Designing a minibinder for a Streptomyces PucR helix-turn-helix protein

The target is a Streptomyces protein containing a PucR C-terminal helix-turn-helix domain.

Its sequence, which may cover just one domain: MPHTTPPIPGEGSAPATLERLLAAVPADVRAVFSARTLRPLLPEHDRTGTLLHTLETFLHHDASWSRTAAALHLHVNTVRYRIHRIEHLTGRDLTRLSHRLDLRAALLCRAGAGEGAA

The starting binder, 74 residues with three helices: RRERRFLRFLDELERELFEDDEEEDEEEIAAKEERLRWIDEHPRSFFDDDEDERLFLRYRPRFQRIRRRLRRRR

Backbone model:
């Protein structure tokens, strides 16, 4: 590929992160995946967004109870209570990496959809 | 002090359960009560710290009052 041609989207930039890989998925596919995966945590089922925010924070801190509690300014047992609610509502087991990856991917797909709409 | 921090957990739990209670339907209330029932029946599984489990058992009557209050909303 000559250096002087305008860059073509996706040319020479194979995705190096999960976020960039998911950004290459069609927007409608991303929207369906995120909506189905996160359904019980979305505003029509959790008006405060508290469980969704807690999940984002938990995954951001590598499923660390203490770092999540510190970030949310809550007792660690309150975080445990919320995570157990999330597990019950979503049918996911957050001790399993594959389930955390599904939820992380859904959150990334949701965030990308919002940015694309702006 | 560990005890004061544990009581903070109970305060936070009560706030979370009752903050928006007028807008919750019966299914949401039942799910919350079922989770509290599970905690009461399996405290060792929920509290992975022996000291918090001991404090839970000490304050179990308060936890039971929270559960009864939740059940009355149904």
């Amino acid at each position: 590929m000559p250096h002087t041609t305008p860059p073509i989207p996706g040319e020479g930039s194979a995705p190096a992160t999960l976020e960039r890989l998911l950004a290459a998925v069609p927007a409608d596919v991303r929207a369906v995946f995120s909506a189905r995966t996160l359904r019980p945590l979305l505003p029509e089922h959790d008006r405060t967004g508290t469980l969704l925010h807690t999940l984002e924070t938990f995954l951001h801190h590598d499923a660390s109870w203490s770092r999540t509690a510190a970030a949310l300014h809550l007792h660690v047992n309150t975080v445990r209570y919320r995570i157990h609610r999330i597990e019950h509502l979503t049918g996911r087991d957050l001790t399993r990496l594959s389930h955390r990856l599904d939820l992380r991917a859904a959150l990334l797909c949701r965030a990308g959809a919002g940015e694309g709409a702006a | 002090r560990r005890e004061r921090r544990f009581l903070r957990f109970l305060d936070e739990l009560e706030r979370e359960l009752f903050e928006d209670d007028e807008e919750e339907d019966e299914e949401e209330i039942a799910a919350k009560e079922e989770r509290l029932r599970w905690i009461d029946e399996h405290p060792r599984s929920f509290f992975d710290d022996d000291e918090d489990e001991r404090l839970f058992l000490r304050y179990r009557p308060r936890f039971q009052r929270i559960r009864r209050r939740l059940r009355r909303r149904r």

The site is mostly helical and rich in arginine and histidine. Target His75, Asn77 and Thr78 meet the binder's first helix, His84 and Arg85 meet its second, and Tyr81 touches both. All structures and binding outcomes here are computed, not measured. Each mutant is built from, and compared with, the best design so far, called the incumbent.

1. Binder Phe46, in a loop, rests against target Asn77, Arg80, Tyr81 and His84. Were the binder to carry F46Y, how would it fare? Prediction: Likely worse than the incumbent. The mutant cannot be placed reliably on the target. Perhaps the added hydroxyl is hard to accommodate among such close neighbours.

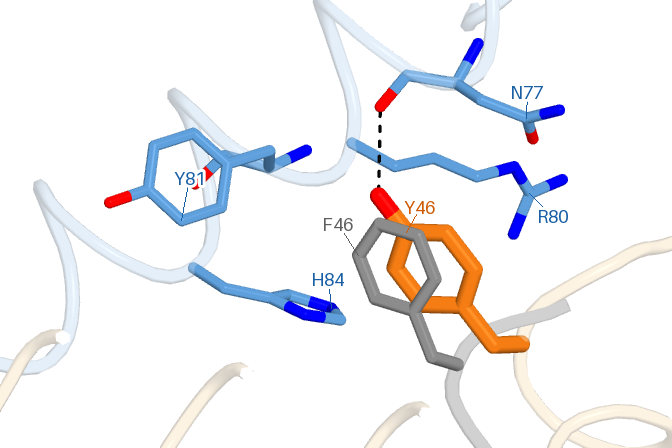
F46Y beside target Asn77, Arg80, Tyr81 and His84, with the old side chain gray, the new one orange and target residues blue. Dashes in these pictures mark polar contacts in a single prediction; the text follows the consensus of the predictions, so the two can differ.

2. Trp38, on the binder's second helix, lies against target His84. Does the W38F mutant hold on to the target more tightly? Prediction: Seemingly not; its grip loosens. No dependable model of the complex emerges, but phenylalanine's smaller ring may cover the histidine less well.

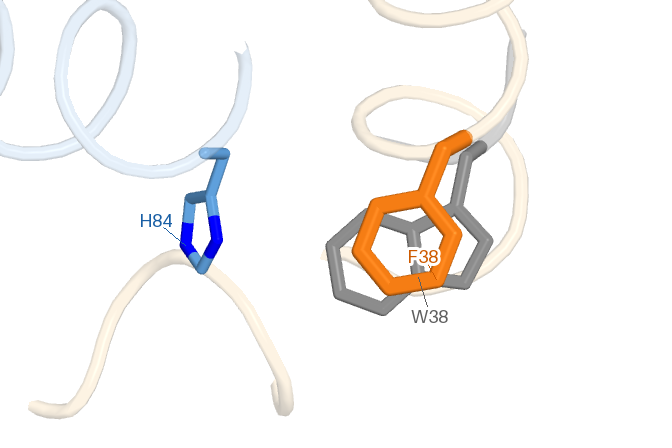
W38F beside target His84.

3. Phe9, on the binder's first helix, sits against target His75, Asn77 and Thr78. Will F9N let the binder engage the target more strongly? Prediction: No, less strongly. How the mutant docks is uncertain. Although these neighbours are polar, a small amide probably cannot replace the broad packing surface of a ring.

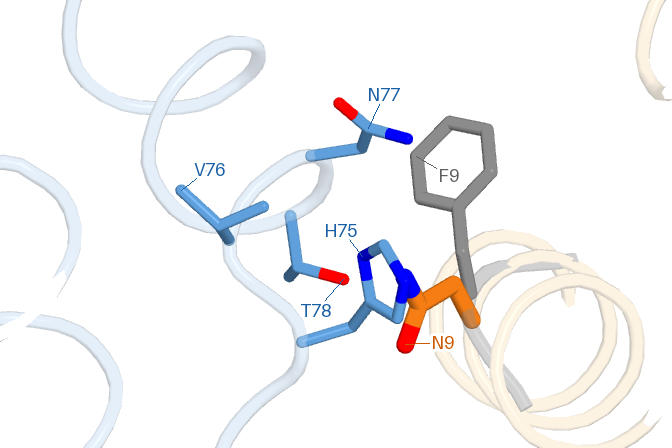
F9N overlaid on the incumbent's pose, with target His75, Val76, Asn77 and Thr78.

4. Binder Asp20, in a loop, only grazes target Thr48. Is the binder improved by D20G? Prediction: It appears not; binding worsens. There is no trustworthy bound structure to inspect. Glycine removes a negative charge near a basic surface and makes the loop more flexible, and either could be costly.

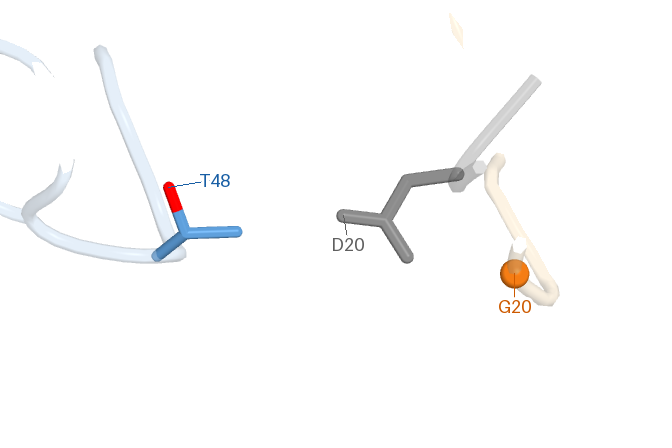
D20G overlaid on the incumbent's pose, with target Thr48.

5. Ala31, on the binder's second helix, has no lasting contact with the target. How does binding shift, if at all, with A31S? Prediction: It shifts upward, and this mutant becomes the incumbent. Ser31 merely brushes target His88, too little contact to explain the gain.

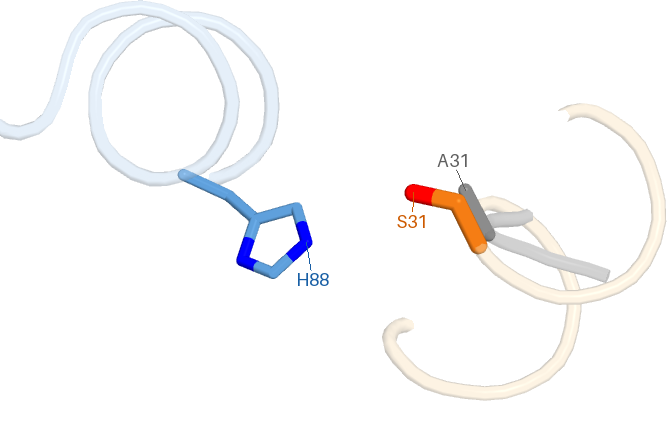
A31S beside target His88.

6. In the incumbent, Arg35 of the second helix leans on target Arg85 and His88. Would R35P tighten or loosen the grip? Prediction: Tighten it, so the change is kept. Pro35 nestles against target Tyr81, His84 and Arg85. Binder Ser31 now hydrogen-bonds to target Arg85 and touches Leu89, while binder Lys32 gains a backbone hydrogen bond to target Tyr81 and no longer holds its charge close to Arg85. Proline usually disturbs a helix, but here a compact, uncharged ring may let the helix settle against a positive surface.

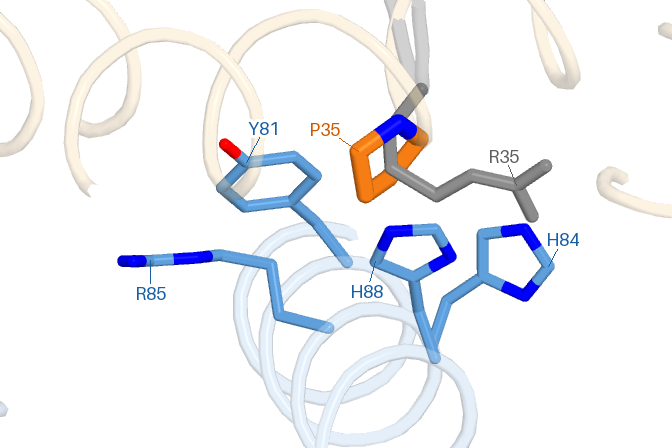
R35P among target Tyr81, His84, Arg85 and His88.

7. Binder Leu36, on the second helix, contacts target Tyr81, and binder Phe46 now contacts Arg80 and Tyr81. How would a binder carrying L36I/F46L fare? Prediction: Likely far worse than the incumbent. No convincing docked arrangement is found. Both changes could disturb the packing around Tyr81, and their effects cannot be separated.

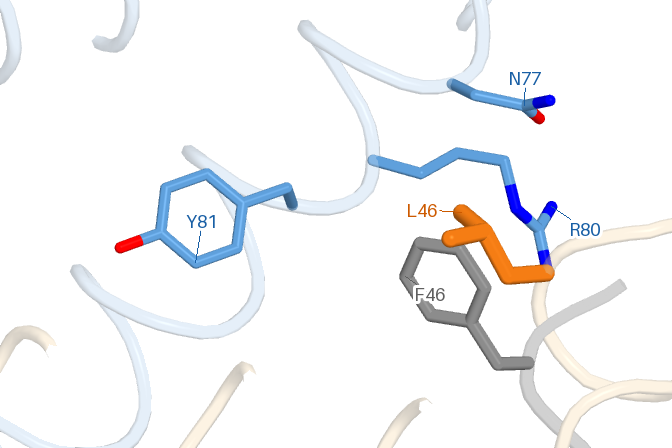
F46L beside target Asn77, Arg80 and Tyr81.

8. Binder Ser31 hydrogen-bonds to target Arg85 through both backbone and side chain, and touches Leu89. Does the S31F mutant hold on more tightly? Prediction: Seemingly not; its grip loosens. Phe31 lies against target His88 and Leu89, but the bonds to Arg85 are gone. The extra hydrophobic surface apparently does not repay that loss.

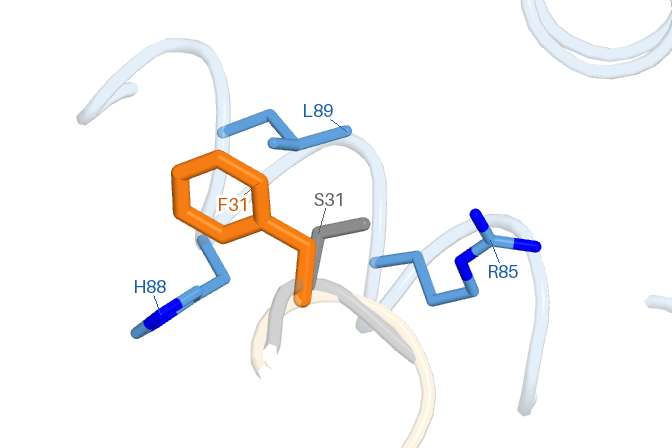
S31F beside target Arg85, His88 and Leu89.

9. Binder Leu17, on the first helix, touches target Tyr81, while binder Phe46 touches Arg80 and Tyr81. Will L17F/F46Y let the binder engage more strongly? Prediction: No, far less strongly. Phe17 still meets Tyr81. Tyr46 contacts target Asn77, Arg80 and His84, hydrogen-bonds to the backbones of Asn77 and Tyr81, and bonds to Arg80 through its own backbone. However, it gives up packing against Tyr81, and binder Glu16 loses its packing against target Arg82. New hydrogen bonds need not outweigh lost packing. F46Y alone is also unfavorable in mutant 1, so it probably contributes, though L17F may too.

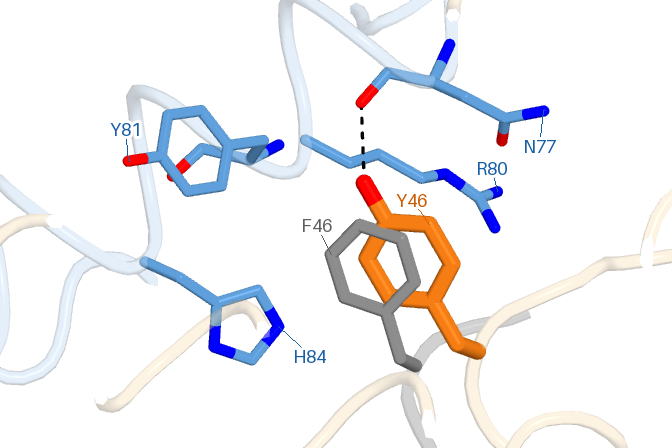
F46Y among target Asn77, Arg80, Tyr81 and His84.

10. Binder Glu12, on the first helix, fits against target Leu74, His75 and Thr78, hydrogen-bonding to the His75 backbone and to Thr78. Binder Asp20 now forms a salt bridge with target Arg47. Is the binder improved by E12A/D20N? Prediction: It appears not; binding worsens. Ala12 hardly reaches Thr78, and Asn20 only skims Arg47. The lost hydrogen bonds, the lost salt bridge or both could be responsible.

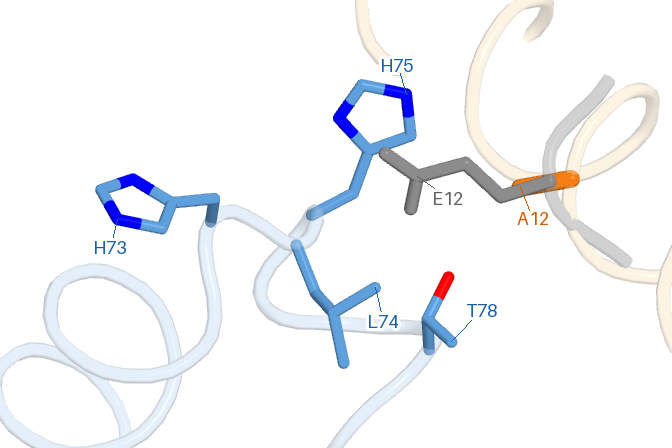
E12A beside target His73, Leu74, His75 and Thr78.

11. E12V alone puts a branched hydrocarbon in place of the glutamate that bonds to target His75 and Thr78. How does binding shift, if at all? Prediction: It shifts sharply downward. Val12 makes only glancing contact with Thr78, and binder Glu16 stops packing against target Arg82. As with alanine, the side chain seems to lack the reach and the hydrogen-bond acceptors this spot calls for.

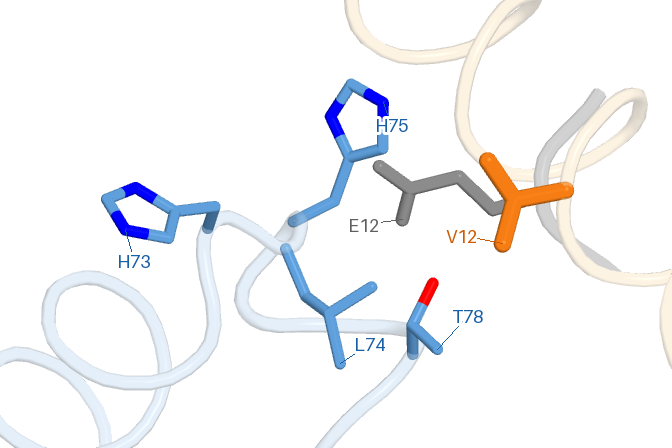
E12V beside target His73, Leu74, His75 and Thr78.

12. Binder Arg5, on the first helix, hydrogen-bonds through its backbone to target His75. Binder Glu34, on the second, touches and hydrogen-bonds to target His88. Would R5E/E34A tighten or loosen the grip? Prediction: Tighten it, and both changes join the incumbent. Glu5 keeps the backbone bond, Ala34 rests on His88 without a hydrogen bond, and binder Phe46 regains contact with target His84. Glu5 may better complement the basic site, and alanine may steady the helix, but neither can be credited alone.

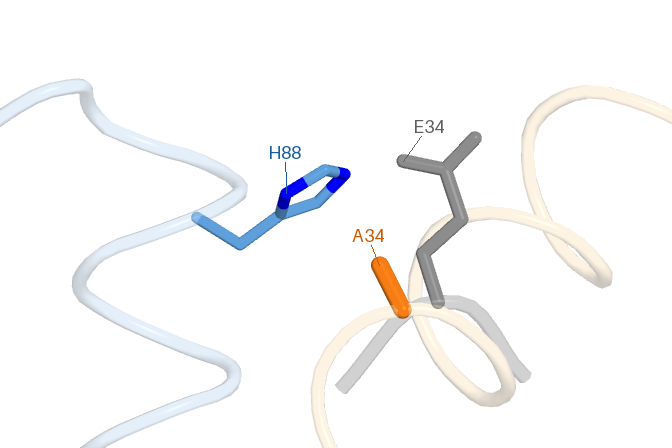
E34A beside target His88.

13. Binder Glu23 lies in a loop with no regular partner on the target. Were the binder to carry E23D, how would it fare? Prediction: Likely on par with the incumbent, which stays. Asp23 finds no partner either, and shortening the side chain while keeping its charge presumably alters little.

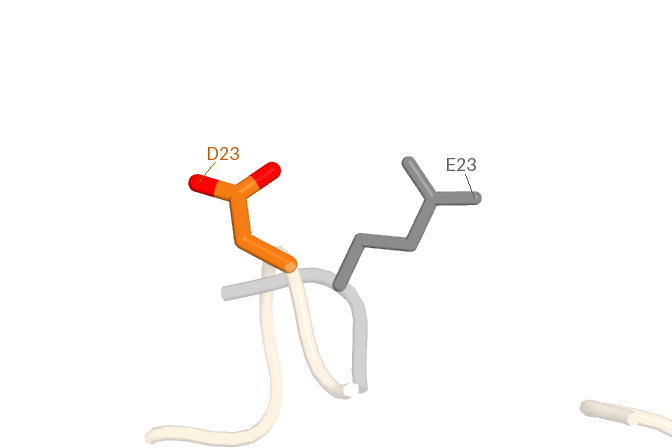
E23D, with no target residue near enough to draw.

14. Glu28, on the binder's second helix, lightly touches target Arg85. Does the E28N mutant hold on more tightly? Prediction: Seemingly not; its grip stays similar, and the change is not kept. Asn28 forms a hydrogen bond to Arg85, which may simply offset the lost charge attraction.

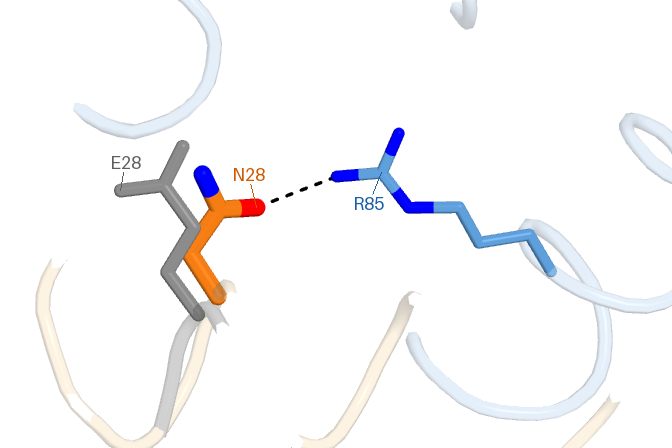
E28N beside target Arg85.

15. Arg8, on the binder's first helix, now just skims target His73, Leu74 and His75. Will R8I let the binder engage more strongly? Prediction: No, about as strongly, so Arg8 stays. Ile8 makes no persistent contact, suggesting that the arginine's faint touches contribute little.

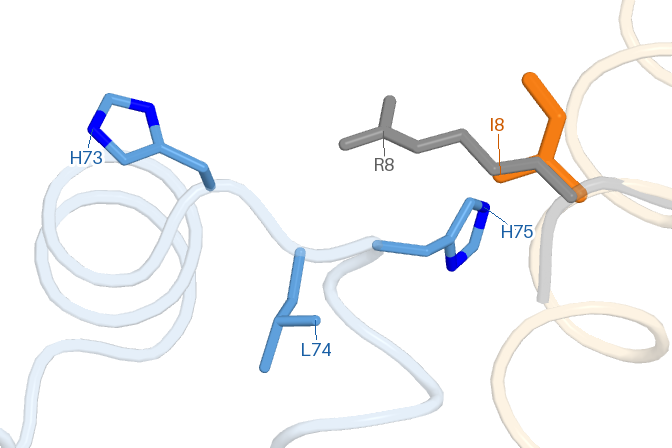
R8I beside target His73, Leu74 and His75.

16. E28K reverses the charge of binder Glu28, which grazes target Arg85. Is the binder improved by it? Prediction: It appears not; binding is much the same, and Glu28 remains. Lys28 also just grazes Arg85. With acidic, neutral and basic residues faring alike, the simpler reading of both mutants is that this position is too peripheral to matter much.

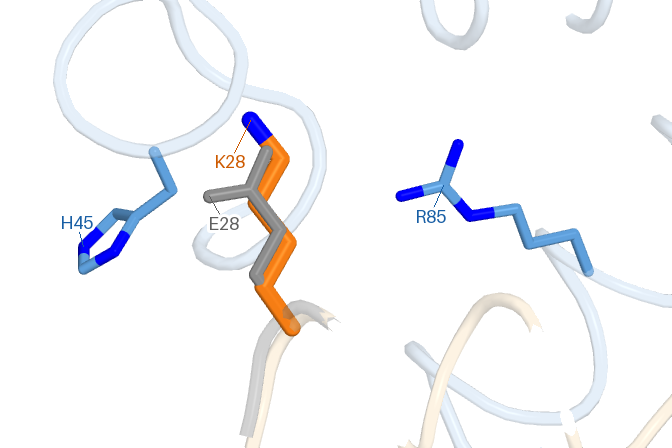
E28K beside target His45 and Arg85.

17. Ile39, on the binder's second helix, makes marginal contact with target Tyr81. How does binding shift, if at all, with I39V? Prediction: It doesn't shift appreciably, and the incumbent stands. Val39 has no steady partner, and binder Phe46 loses its contact with target His84. Neither contact seems decisive.

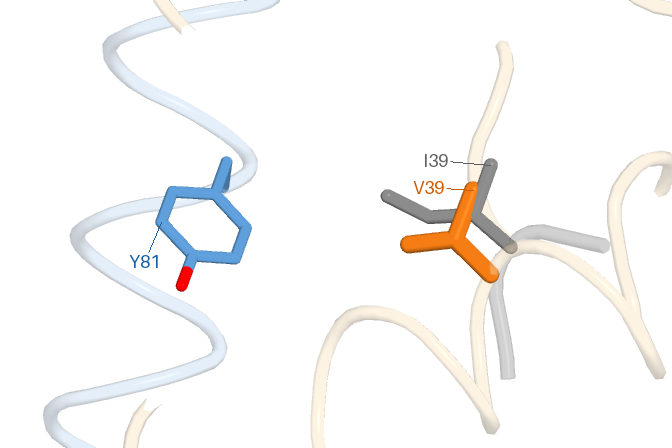
I39V beside target Tyr81.

18. Binder His42, in a loop, and Ile66, on the third helix, have no sustained contact with the target. Would H42A/I66R tighten or loosen the grip? Prediction: Loosen it greatly. The mutant has no reliable docked position, and direct contacts do not explain why. One or both residues might support the binder's own fold.

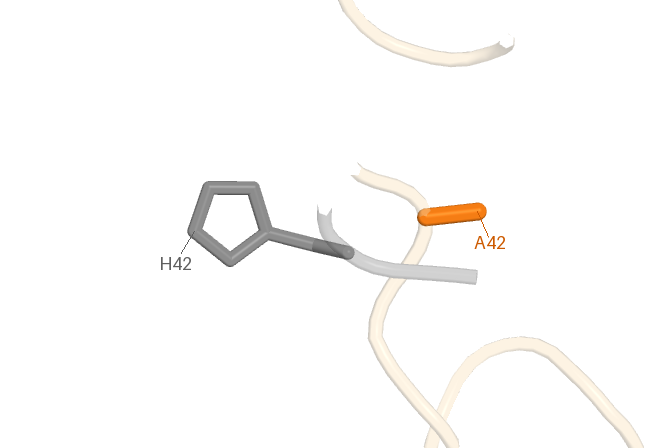
H42A overlaid on the incumbent's pose, with no target residue near enough to draw.

19. F9Y adds a hydroxyl to binder Phe9, the ring lying against target His75, Asn77 and Thr78. How would this mutant fare? Prediction: Likely far worse than the incumbent. Tyr9 meets the same residues, so the contacts leave the drop unexplained. Burying a polar group without a partner is one possible cost, which could apply to asparagine here too.

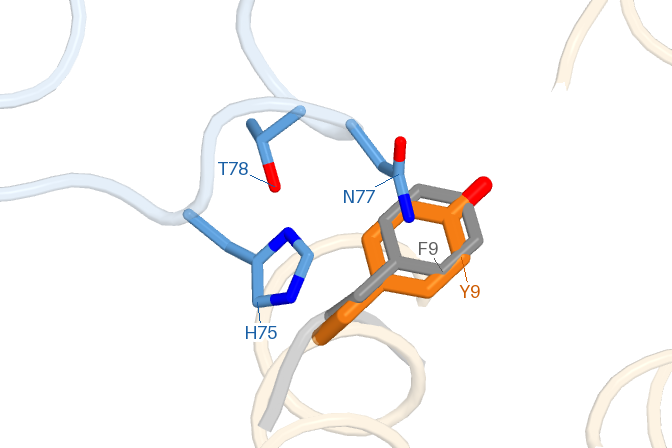
F9Y beside target His75, Asn77 and Thr78.

The best design overall carries R5E/A31S/E34A/R35P. It is predicted to bind far better than the start, and its interface is modelled with confidence.

Its sequence: RREREFLRFLDELERELFEDDEEEDEEEIASKEAPLRWIDEHPRSFFDDDEDERLFLRYRPRFQRIRRRLRRRR

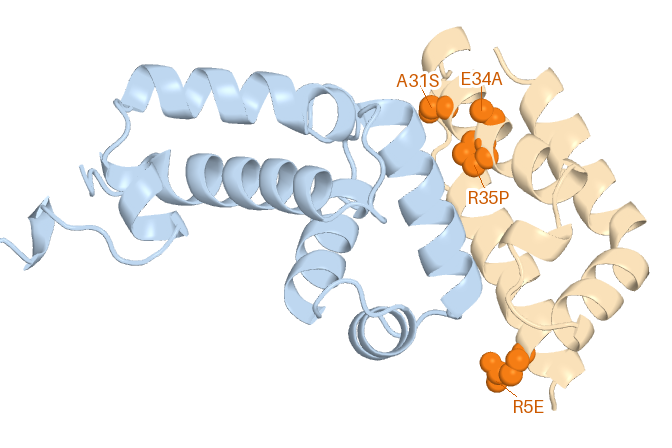
The final complex, with the target pale blue, the binder pale orange and side chains that differ from the start as orange spheres.

On the binder's first helix, the predictions favor phenylalanine at position 9, against target His75, Asn77 and Thr78, and glutamate at 12, bonding to His75 and Thr78. Around target Tyr81 and His84 they favor close nonpolar packing, with compact proline at binder position 35, tryptophan at 38 and phenylalanine at 46. Binder Leu13, Leu17 and Leu36 complete the cover over Tyr81.

Near target Arg85, they favor a small hydrogen-bonding serine at binder position 31. Glu5 and Ala34 are supported only as a pair. Acidic binder residues meet other target arginines, Glu16 pairing with Arg82, and Asp20 and Glu22 with Arg47. The charge match is imperfect, since binder Lys32 again lies near Arg85 in the final model.

Binder positions 8, 23, 28 and 39 tolerate the changes tried. The predictions argue against tyrosine at 9 or 46, asparagine at 9, a short nonpolar residue at 12, glycine at 20, a bulky ring at 31 and a smaller ring at 38. They also warn against assuming that residues without target contacts, such as the binder's His42 and Ile66 taken together, are free to change.